# Sequential mutations in a minibinder against a DUF2283 domain-containing protein

The target is a DUF2283 domain-containing protein from Chloroflexota.

Target sequence: MRITIQRDAEHDIVYIAFSARALKRGSVKKTVRAGEDVSLDFDGRGTLLGLEVMNASKVLGARAGEITLDMMVGVREAAALAGVRPSNFVRDYADRSDFPRPVVELASGRIWARAEIEGYLRSRKRRLKAS

Starting binder sequence: SKEELLSILEMISKIAGDAFKKVMKRLAENGESEETKEERKEVEKAYKEFKKSIDELFEEVEQ

Predicted starting complex, target first:
């Protein structure tokens, strides 16, 4: 299972996808409301593809203010945090022995905790500045 | 951290679980037509499949 979290800050909506198929046009065949704030998206087989969370600031509460919902990052997102291209990130960061280990290794790729990547990048900047 | 990731997965699992419970409760309150009974079975099956998949992800993260 791969979890992707997308925000629409303008409308205070969060989409939580449980499959890459949820992000493809036409995959969602049925949407079922589960109260005022949450809807369930299903494919044609009845499999849950994702959650539509309206009023996300209310539903997520303090977590929306203190914990980012994009807590998991792949190579592309991690490279963006480092300010480098993805190919350079793999060579110069992810393949180093001192780089944080992935939290999850899925068939689709390595996934890290964002906070660990950011911590490593801050520590690396301090070491380079000191030398 | 692993703990923060597990906490987010628990939050997502709780939101999804609560949503499924609301849908199943509403279907139970809508009467006992054959269409309503079939829809309840479909939702229950989808929840069980989701629960299995999310539990497998918890195990992967805990390793």
């Amino acid at each position: 299972m791969r979890i992707t979290i997308q925000r629409d800050a303008e409308h205070d909506i969060v989409y939580i996808a449980f499959s890459a198929r949820a992000l493809k046009r036409g995959s969602v065949k049925k949407t079922v409301r589960a109260g005022e704030d949450v809807s369930l998206d299903f494919d044609g087989r009845g499999t849950l593809l994702g959650l539509e969370v309206m009023n996300a600031s209310k539903v997520l509460g303090a977590r929306a203010g203190e914990i980012t919902l994009d807590m998991m990052v792949g190579v592309r997102e991690a490279a963006a945090l480092a300010g480098v291209r993805p190919s350079n990130f793999v060579r110069d960061y992810a393949d180093r022995s001192d780089f944080p280990r992935p939290v999850v290794e899925l068939a689709s790729g390595r996934i890290w905790a964002r906070a660990e990547i950011e911590g490593y990048l801050r520590s690396r900047k301090r070491r380079l500045k000191a030398s | 951290s692993k703990e923060e990731l597990l906490s987010i997965l628990e939050m997502i699992s709780k939101i999804a679980g609560d949503a499924f419970k609301k849908v199943m409760k509403r279907l139970a309150e809508n009467g006992e037509s054959e269409e309503t009974k079939e829809e309840r079975k479909e939702v229950e099956k989808a929840y069980k499949e989701f629960k299995k998949s999310i539990d497998e992800l918890f195990e992967e993260v805990e390793q």

The structures and the changes in binding described here are both a computational model's predictions; neither was measured in an experiment.

## Round 1: S1T

The first mutation, S1T, was made in the starting design, and it is predicted to weaken binding. Binder residue 1 lies in the loop at the start of the chain, ahead of the first helix. S1 had no steady contact with the target, and T1 had none either. Serine and threonine are both small and carry a hydroxyl group, so the swap adds little more than a methyl group. The contacts do not explain the predicted loss. The starting design was kept.

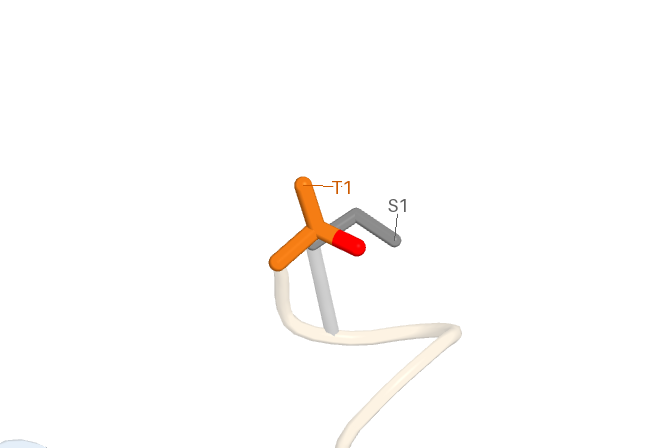
Close-up of S1T, with the old binder laid onto the new pose, the old side chain in gray and the new one in orange; no target residue, which would be blue, is close enough to be drawn. Dashes in these pictures mark polar contacts in a single prediction; a bond that most other predictions lack is treated as absent in the text.

## Round 2: L5I

Round 2 tested L5I, again in the starting design, and predicted binding was essentially unchanged. Binder residue 5 is near the beginning of the first helix, where L5 made nonpolar contacts with M72 and V103 of the target. I5 held neither of them steadily. Since both side chains are nonpolar and equal in size, the mutation kept the general character of the position. That the contacts could go without a predicted cost suggests that they contributed little. The starting design remained the best design so far.

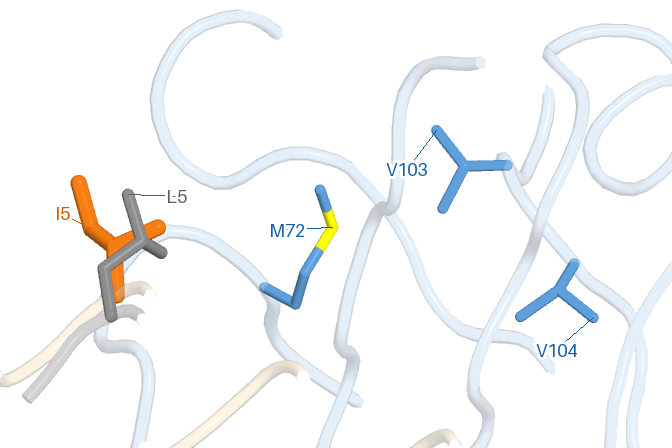
Close-up of L5I, with target residues M72, V103 and V104.

## Round 3: E39R

E39R, in the second helix, is predicted to weaken binding by a large margin. In the best design so far, the negatively charged E39 of the binder formed a salt bridge with the positively charged K30 of the target. R39 puts a positive charge in its place. The model could not settle on a reliable placement for this variant, so its new contacts cannot be read. A likely reason for the loss is that two positive charges repel each other where opposite charges had attracted. The mutation was not carried forward.

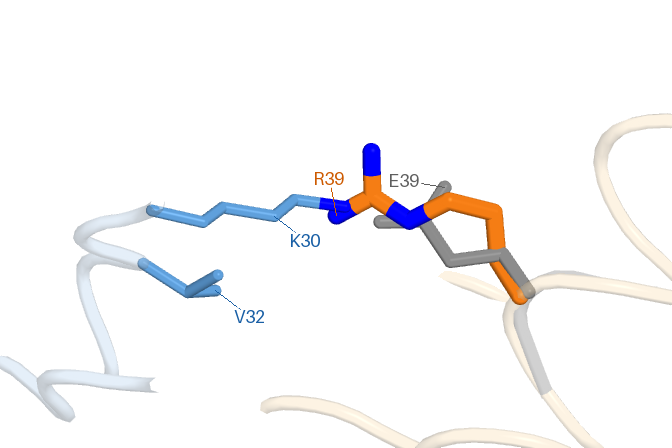
Close-up of E39R, with the variant laid onto the earlier design's pose and target residues K30 and V32 shown.

## Round 4: A16Q

The mutation in round 4 was A16Q, and the variant is predicted to bind far more weakly. A16 sits in the middle of the binder's first helix, where its small methyl side chain touched L51 of the target. Glutamine is longer and polar. No dependable pose came out of the prediction, so there is no trustworthy set of contacts for Q16. The probable difficulty is that a bulkier, polar group was placed against a nonpolar target residue, though this round cannot separate size from polarity. The starting design stayed in place.

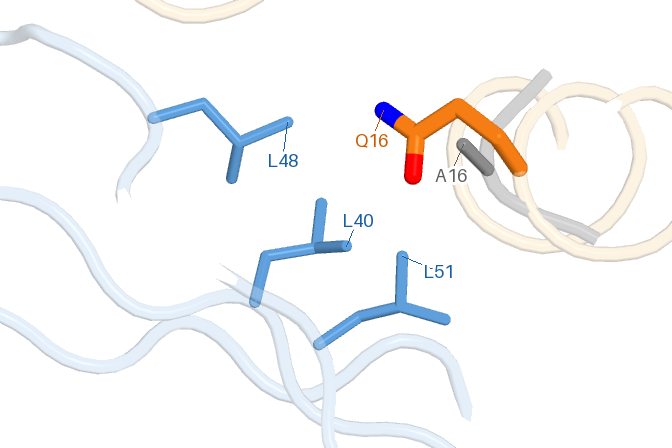
Close-up of A16Q, with target residues L40, L48 and L51.

## Round 5: F50Y

F50Y changed the second helix, and it is predicted to weaken binding greatly. In the best design so far, the aromatic ring of the binder's F50 lay against three nonpolar target residues, M1, F18 and L48. Tyrosine keeps the ring but adds a hydroxyl group. The model gave no trustworthy pose for the variant, which leaves the fate of those contacts unknown. The added polar group may be poorly suited to such nonpolar surroundings. The mutation was dropped.

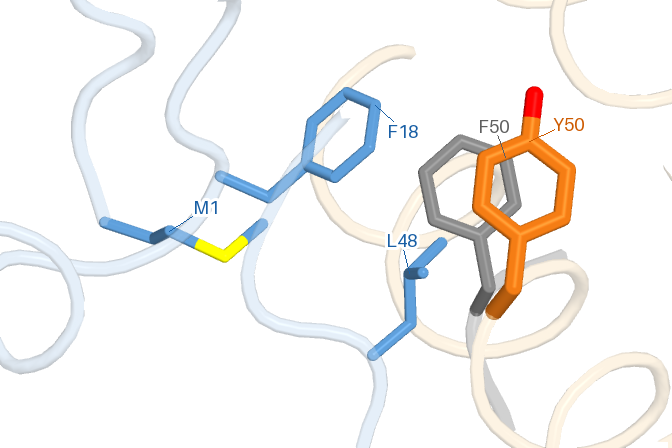
Close-up of F50Y, with target residues M1, F18 and L48.

## Round 6: L57Y

Round 6 introduced L57Y, and this variant is predicted to bind more tightly than the best design so far. Binder residue 57 is toward the far end of the second helix. L57 had touched only I3 of the target, whereas Y57 kept I3 and also reached M1 and L106. Elsewhere, the binder's I12 lost its contact with target I3, and I15 lost its contact with L51.

The likely benefit is size: tyrosine's larger, aromatic side chain can cover more nonpolar surface than leucine can. Whether its hydroxyl group matters is not shown, as phenylalanine was not tried here. L57Y was carried forward, and the following rounds build on it.

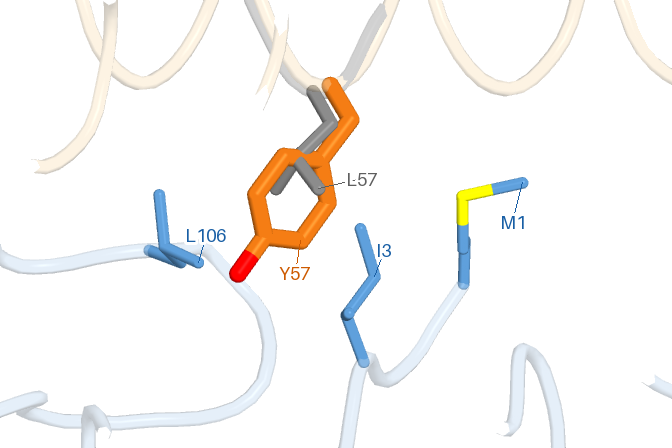
Close-up of L57Y, with target residues M1, I3 and L106.

## Round 7: I12L

I12L was made on top of L57Y, and it is predicted to weaken binding by a wide margin. In the best design so far, I12, in the binder's first helix, contacted I16 and F18 of the target. Leucine has the same atoms as isoleucine and is just as nonpolar, but it branches at a different point. No reliable pose was obtained for L12, so the contacts do not show what went wrong. The side chain's shape may matter here, but that is a tentative reading. The design with L57Y was kept.

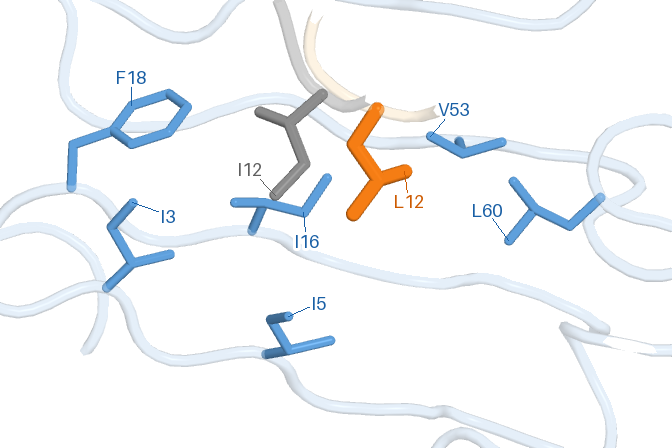
Close-up of I12L, with target residues I3, I5, I16, F18, V53 and L60.

## Round 8: E39G

Round 8 returned to binder residue 39 with E39G, and predicted binding again became much weaker. E39 still formed its salt bridge with K30 of the target in the best design so far. Glycine has no side chain to carry a charge, so that salt bridge cannot form. The model did not produce a dependable pose for the variant.

Together with E39R, this result fits a need for negative charge opposite K30: reversing the charge and removing it were both predicted to be very costly. Glycine also tends to loosen helices, which may have added to the loss. The mutation was set aside.

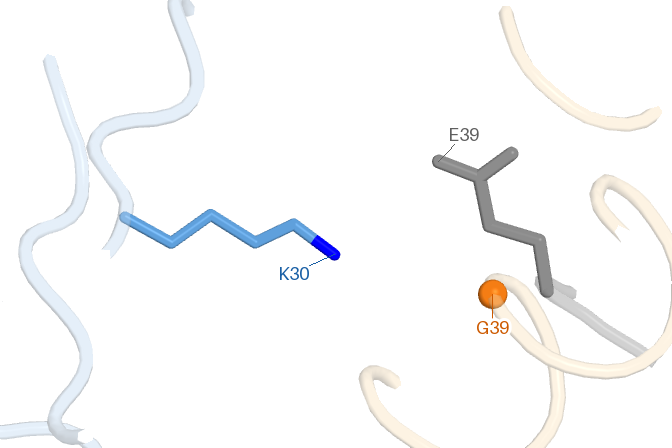
Close-up of E39G, with target residue K30.

## Round 9: I54F

The next mutation, I54F, is predicted to strengthen binding relative to the best design so far, which already carried L57Y. Binder residue 54 is in the second helix, between F50 and Y57. I54 had touched M1 of the target; F54 kept that contact and added one with I3. In exchange, the binder's A16 lost its contact with target L51.

As at residue 57, a larger aromatic side chain probably covers more of the nonpolar surface offered by M1 and I3. I54F was carried forward, so the best design so far now held L57Y/I54F.

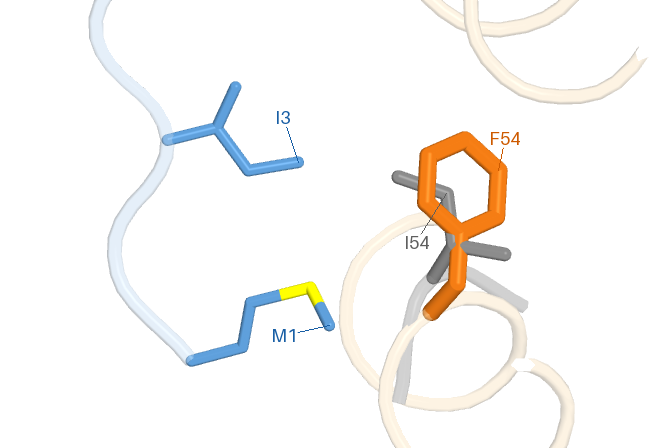
Close-up of I54F, with target residues M1 and I3.

## Round 10: I8V

I8V was tested in the design with L57Y/I54F, and it made no real difference to predicted binding. Residue 8 is in the first half of the binder's first helix. I8 contacted M71 of the target, while V8 contacted L69 instead. Valine is one carbon smaller than isoleucine but equally nonpolar, so one modest nonpolar contact seems to have replaced another. With no predicted gain, the mutation was not kept.

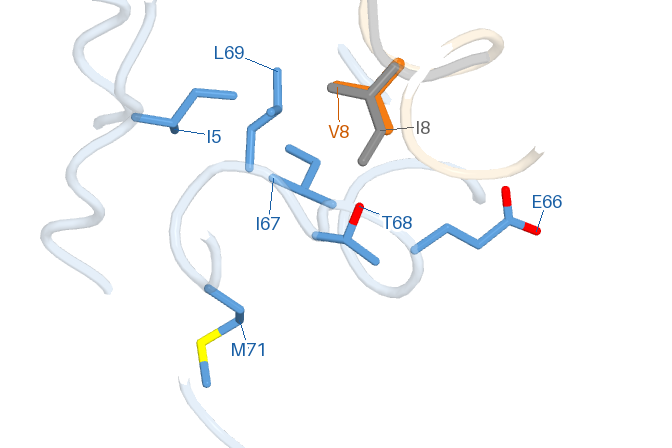
Close-up of I8V, with target residues I5, E66, I67, T68, L69 and M71.

## Round 11: I15L

With I15L, predicted binding stayed about level with the best design so far. I15 faces the target from the middle of the binder's first helix, where it had touched V38. L15 touched L60 instead, and the neighboring M11 of the binder gained a contact with target R63. Both side chains are nonpolar and the same size, which probably explains why the change was tolerated. This differs from I12L, the same substitution one helical turn earlier, which was predicted to be very damaging. The best design so far was unchanged.

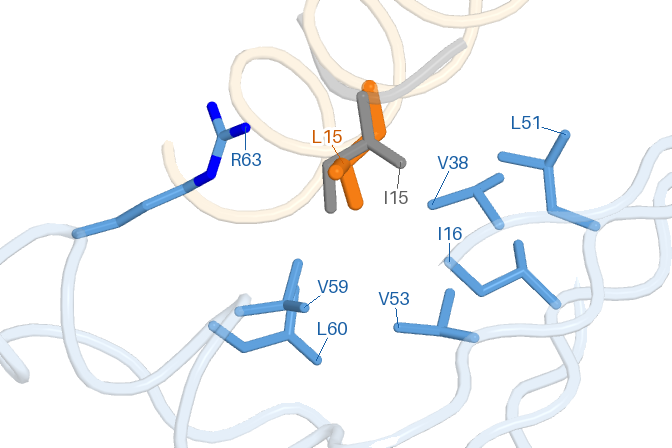
Close-up of I15L, with target residues I16, V38, L51, V53, V59, L60 and R63.

## Round 12: F50L

F50L brought a second change at binder residue 50, and it is predicted to bind far more weakly. F50 had contacted M1, F18 and L48 of the target. This time the model did give a pose: L50 kept F18 and L48 but lost M1. The binder's F54 gained a contact with F18, while L5 lost its contact with M72.

Leucine is nonpolar but smaller and has no aromatic ring. Taken with F50Y, the result suggests that the position needs a side chain that is both aromatic and free of polar groups. The size of the predicted loss is still more than one missing contact readily explains. F50 was retained.

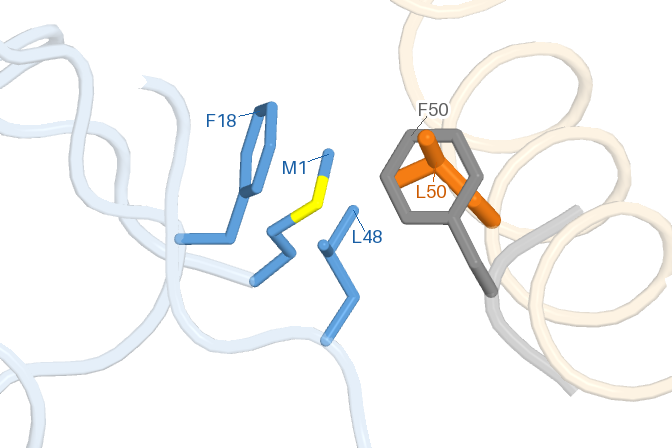
Close-up of F50L, with target residues M1, F18 and L48.

## Round 13: A16V

Round 13 tried A16V, and predicted binding was roughly the same. In the best design so far, A16 of the binder had only a marginal contact with target L51. V16 made fuller contact with L51 and also touched F18, but the binder's I15 lost its contact with V38.

Valine is larger than alanine yet still nonpolar and compact, which may be why it was accepted where glutamine was not. The new contacts brought no predicted gain, perhaps because another was lost. A16 stayed in the design.

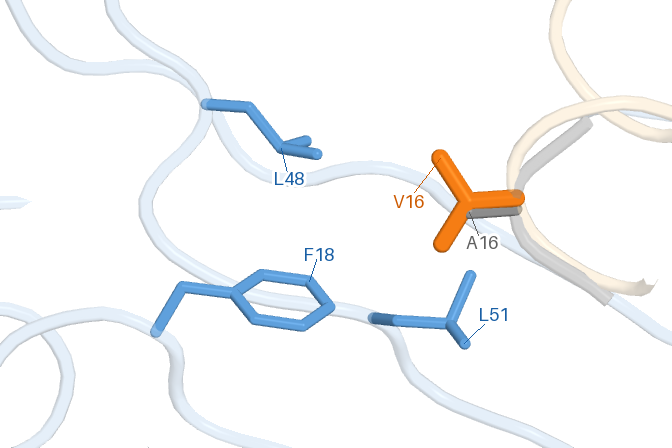
Close-up of A16V, with target residues F18, L48 and L51.

## Round 14: K22E

K22E reversed a charge in the binder's first helix, with no meaningful change in predicted binding. K22 lay against A34 of the target, and E22 did the same. The binder's M11 also gained a contact with target I67. Alanine is small and uncharged, so it offers no charged partner to either side chain, which is probably why the reversal mattered so little. K22 was left as it was.

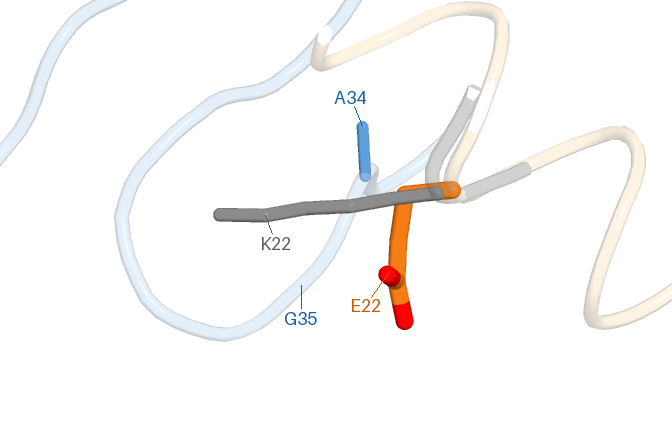
Close-up of K22E, with target residues A34 and G35.

## Round 15: S53E

The mutation S53E, in the second helix, left predicted binding about where it was. S53 of the binder had only a slight contact with M1 of the target, and E53 was no closer. The binder's L5 lost its contact with target M72. Glutamate is larger than serine and negatively charged, but it found no new partner, which fits the flat outcome. The best design so far kept S53.

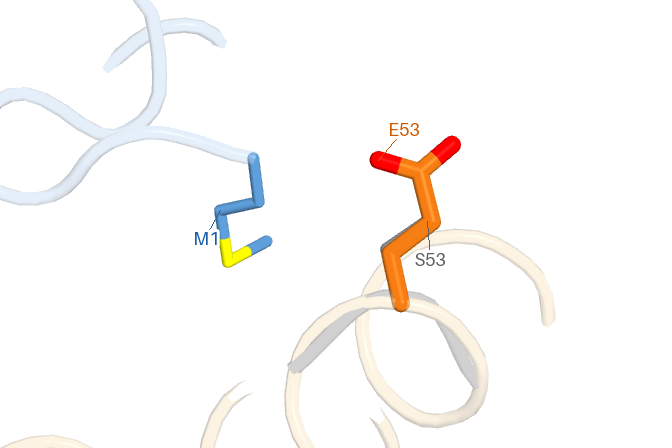
Close-up of S53E, with target residue M1.

## Round 16: I8L

I8L revisited binder residue 8, and predicted binding again held about steady. I8 had contacted M71 of the target; L8 contacted I5 instead. Nearby, the binder's I15 gained a contact with V59, while L5 lost its contact with M72. Like valine in round 10, leucine keeps the position nonpolar, and that shared character probably accounts for the tolerance. The mutation was not carried forward.

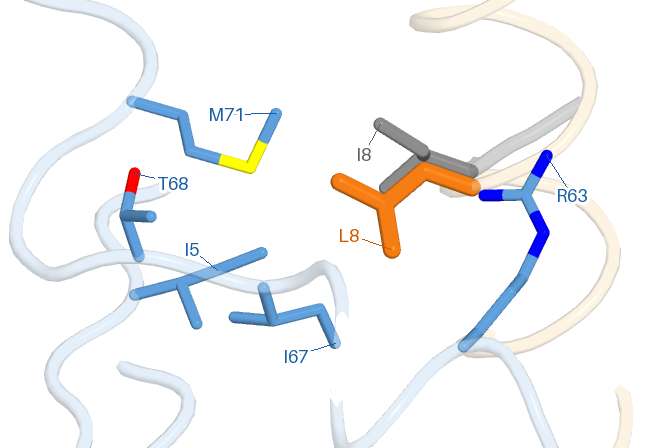
Close-up of I8L, with target residues I5, R63, I67, T68 and M71.

## Final design

The best design overall is the starting sequence with L57Y/I54F, and it is predicted to bind more tightly than the starting design.

Final binder sequence: SKEELLSILEMISKIAGDAFKKVMKRLAENGESEETKEERKEVEKAYKEFKKSFDEYFEEVEQ

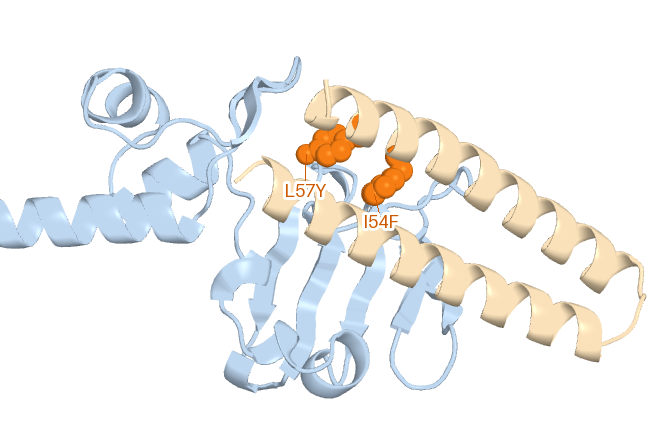
The whole final complex, with the target in pale blue, the binder in pale orange, and the side chains that differ from the start shown as orange spheres.

## What this target wants from a binder

The predictions favor a two-helix binder with a mostly nonpolar face and a few well-placed polar contacts. On the second helix, large aromatic side chains at residues 54 and 57 are favored over the smaller isoleucine and leucine, apparently because they cover more of the target's M1 and I3, and also L106 in the case of Y57. Residue 50, facing M1, F18 and L48, is stricter: phenylalanine is favored, and both tyrosine and leucine were predicted to be very costly.

Residue 39 should carry a negative charge opposite the target's K30. Arginine and glycine both failed badly in the predictions; aspartate was not tested.

On the first helix, residue 12 favors isoleucine over leucine, for reasons the contacts do not reveal. Residue 16 accepts alanine or valine, but not glutamine. Residues 8 and 15 tolerate exchanges among similar nonpolar side chains, and L5I was also neutral, so these positions offer freedom rather than clear gains. The same holds for K22E and S53E. S1T is a reminder that even a change with no visible contact can carry a predicted cost.

The things to avoid are therefore losing the negative charge near K30, placing a polar group at residue 50 or glutamine at residue 16, and assuming that similar nonpolar residues are always interchangeable.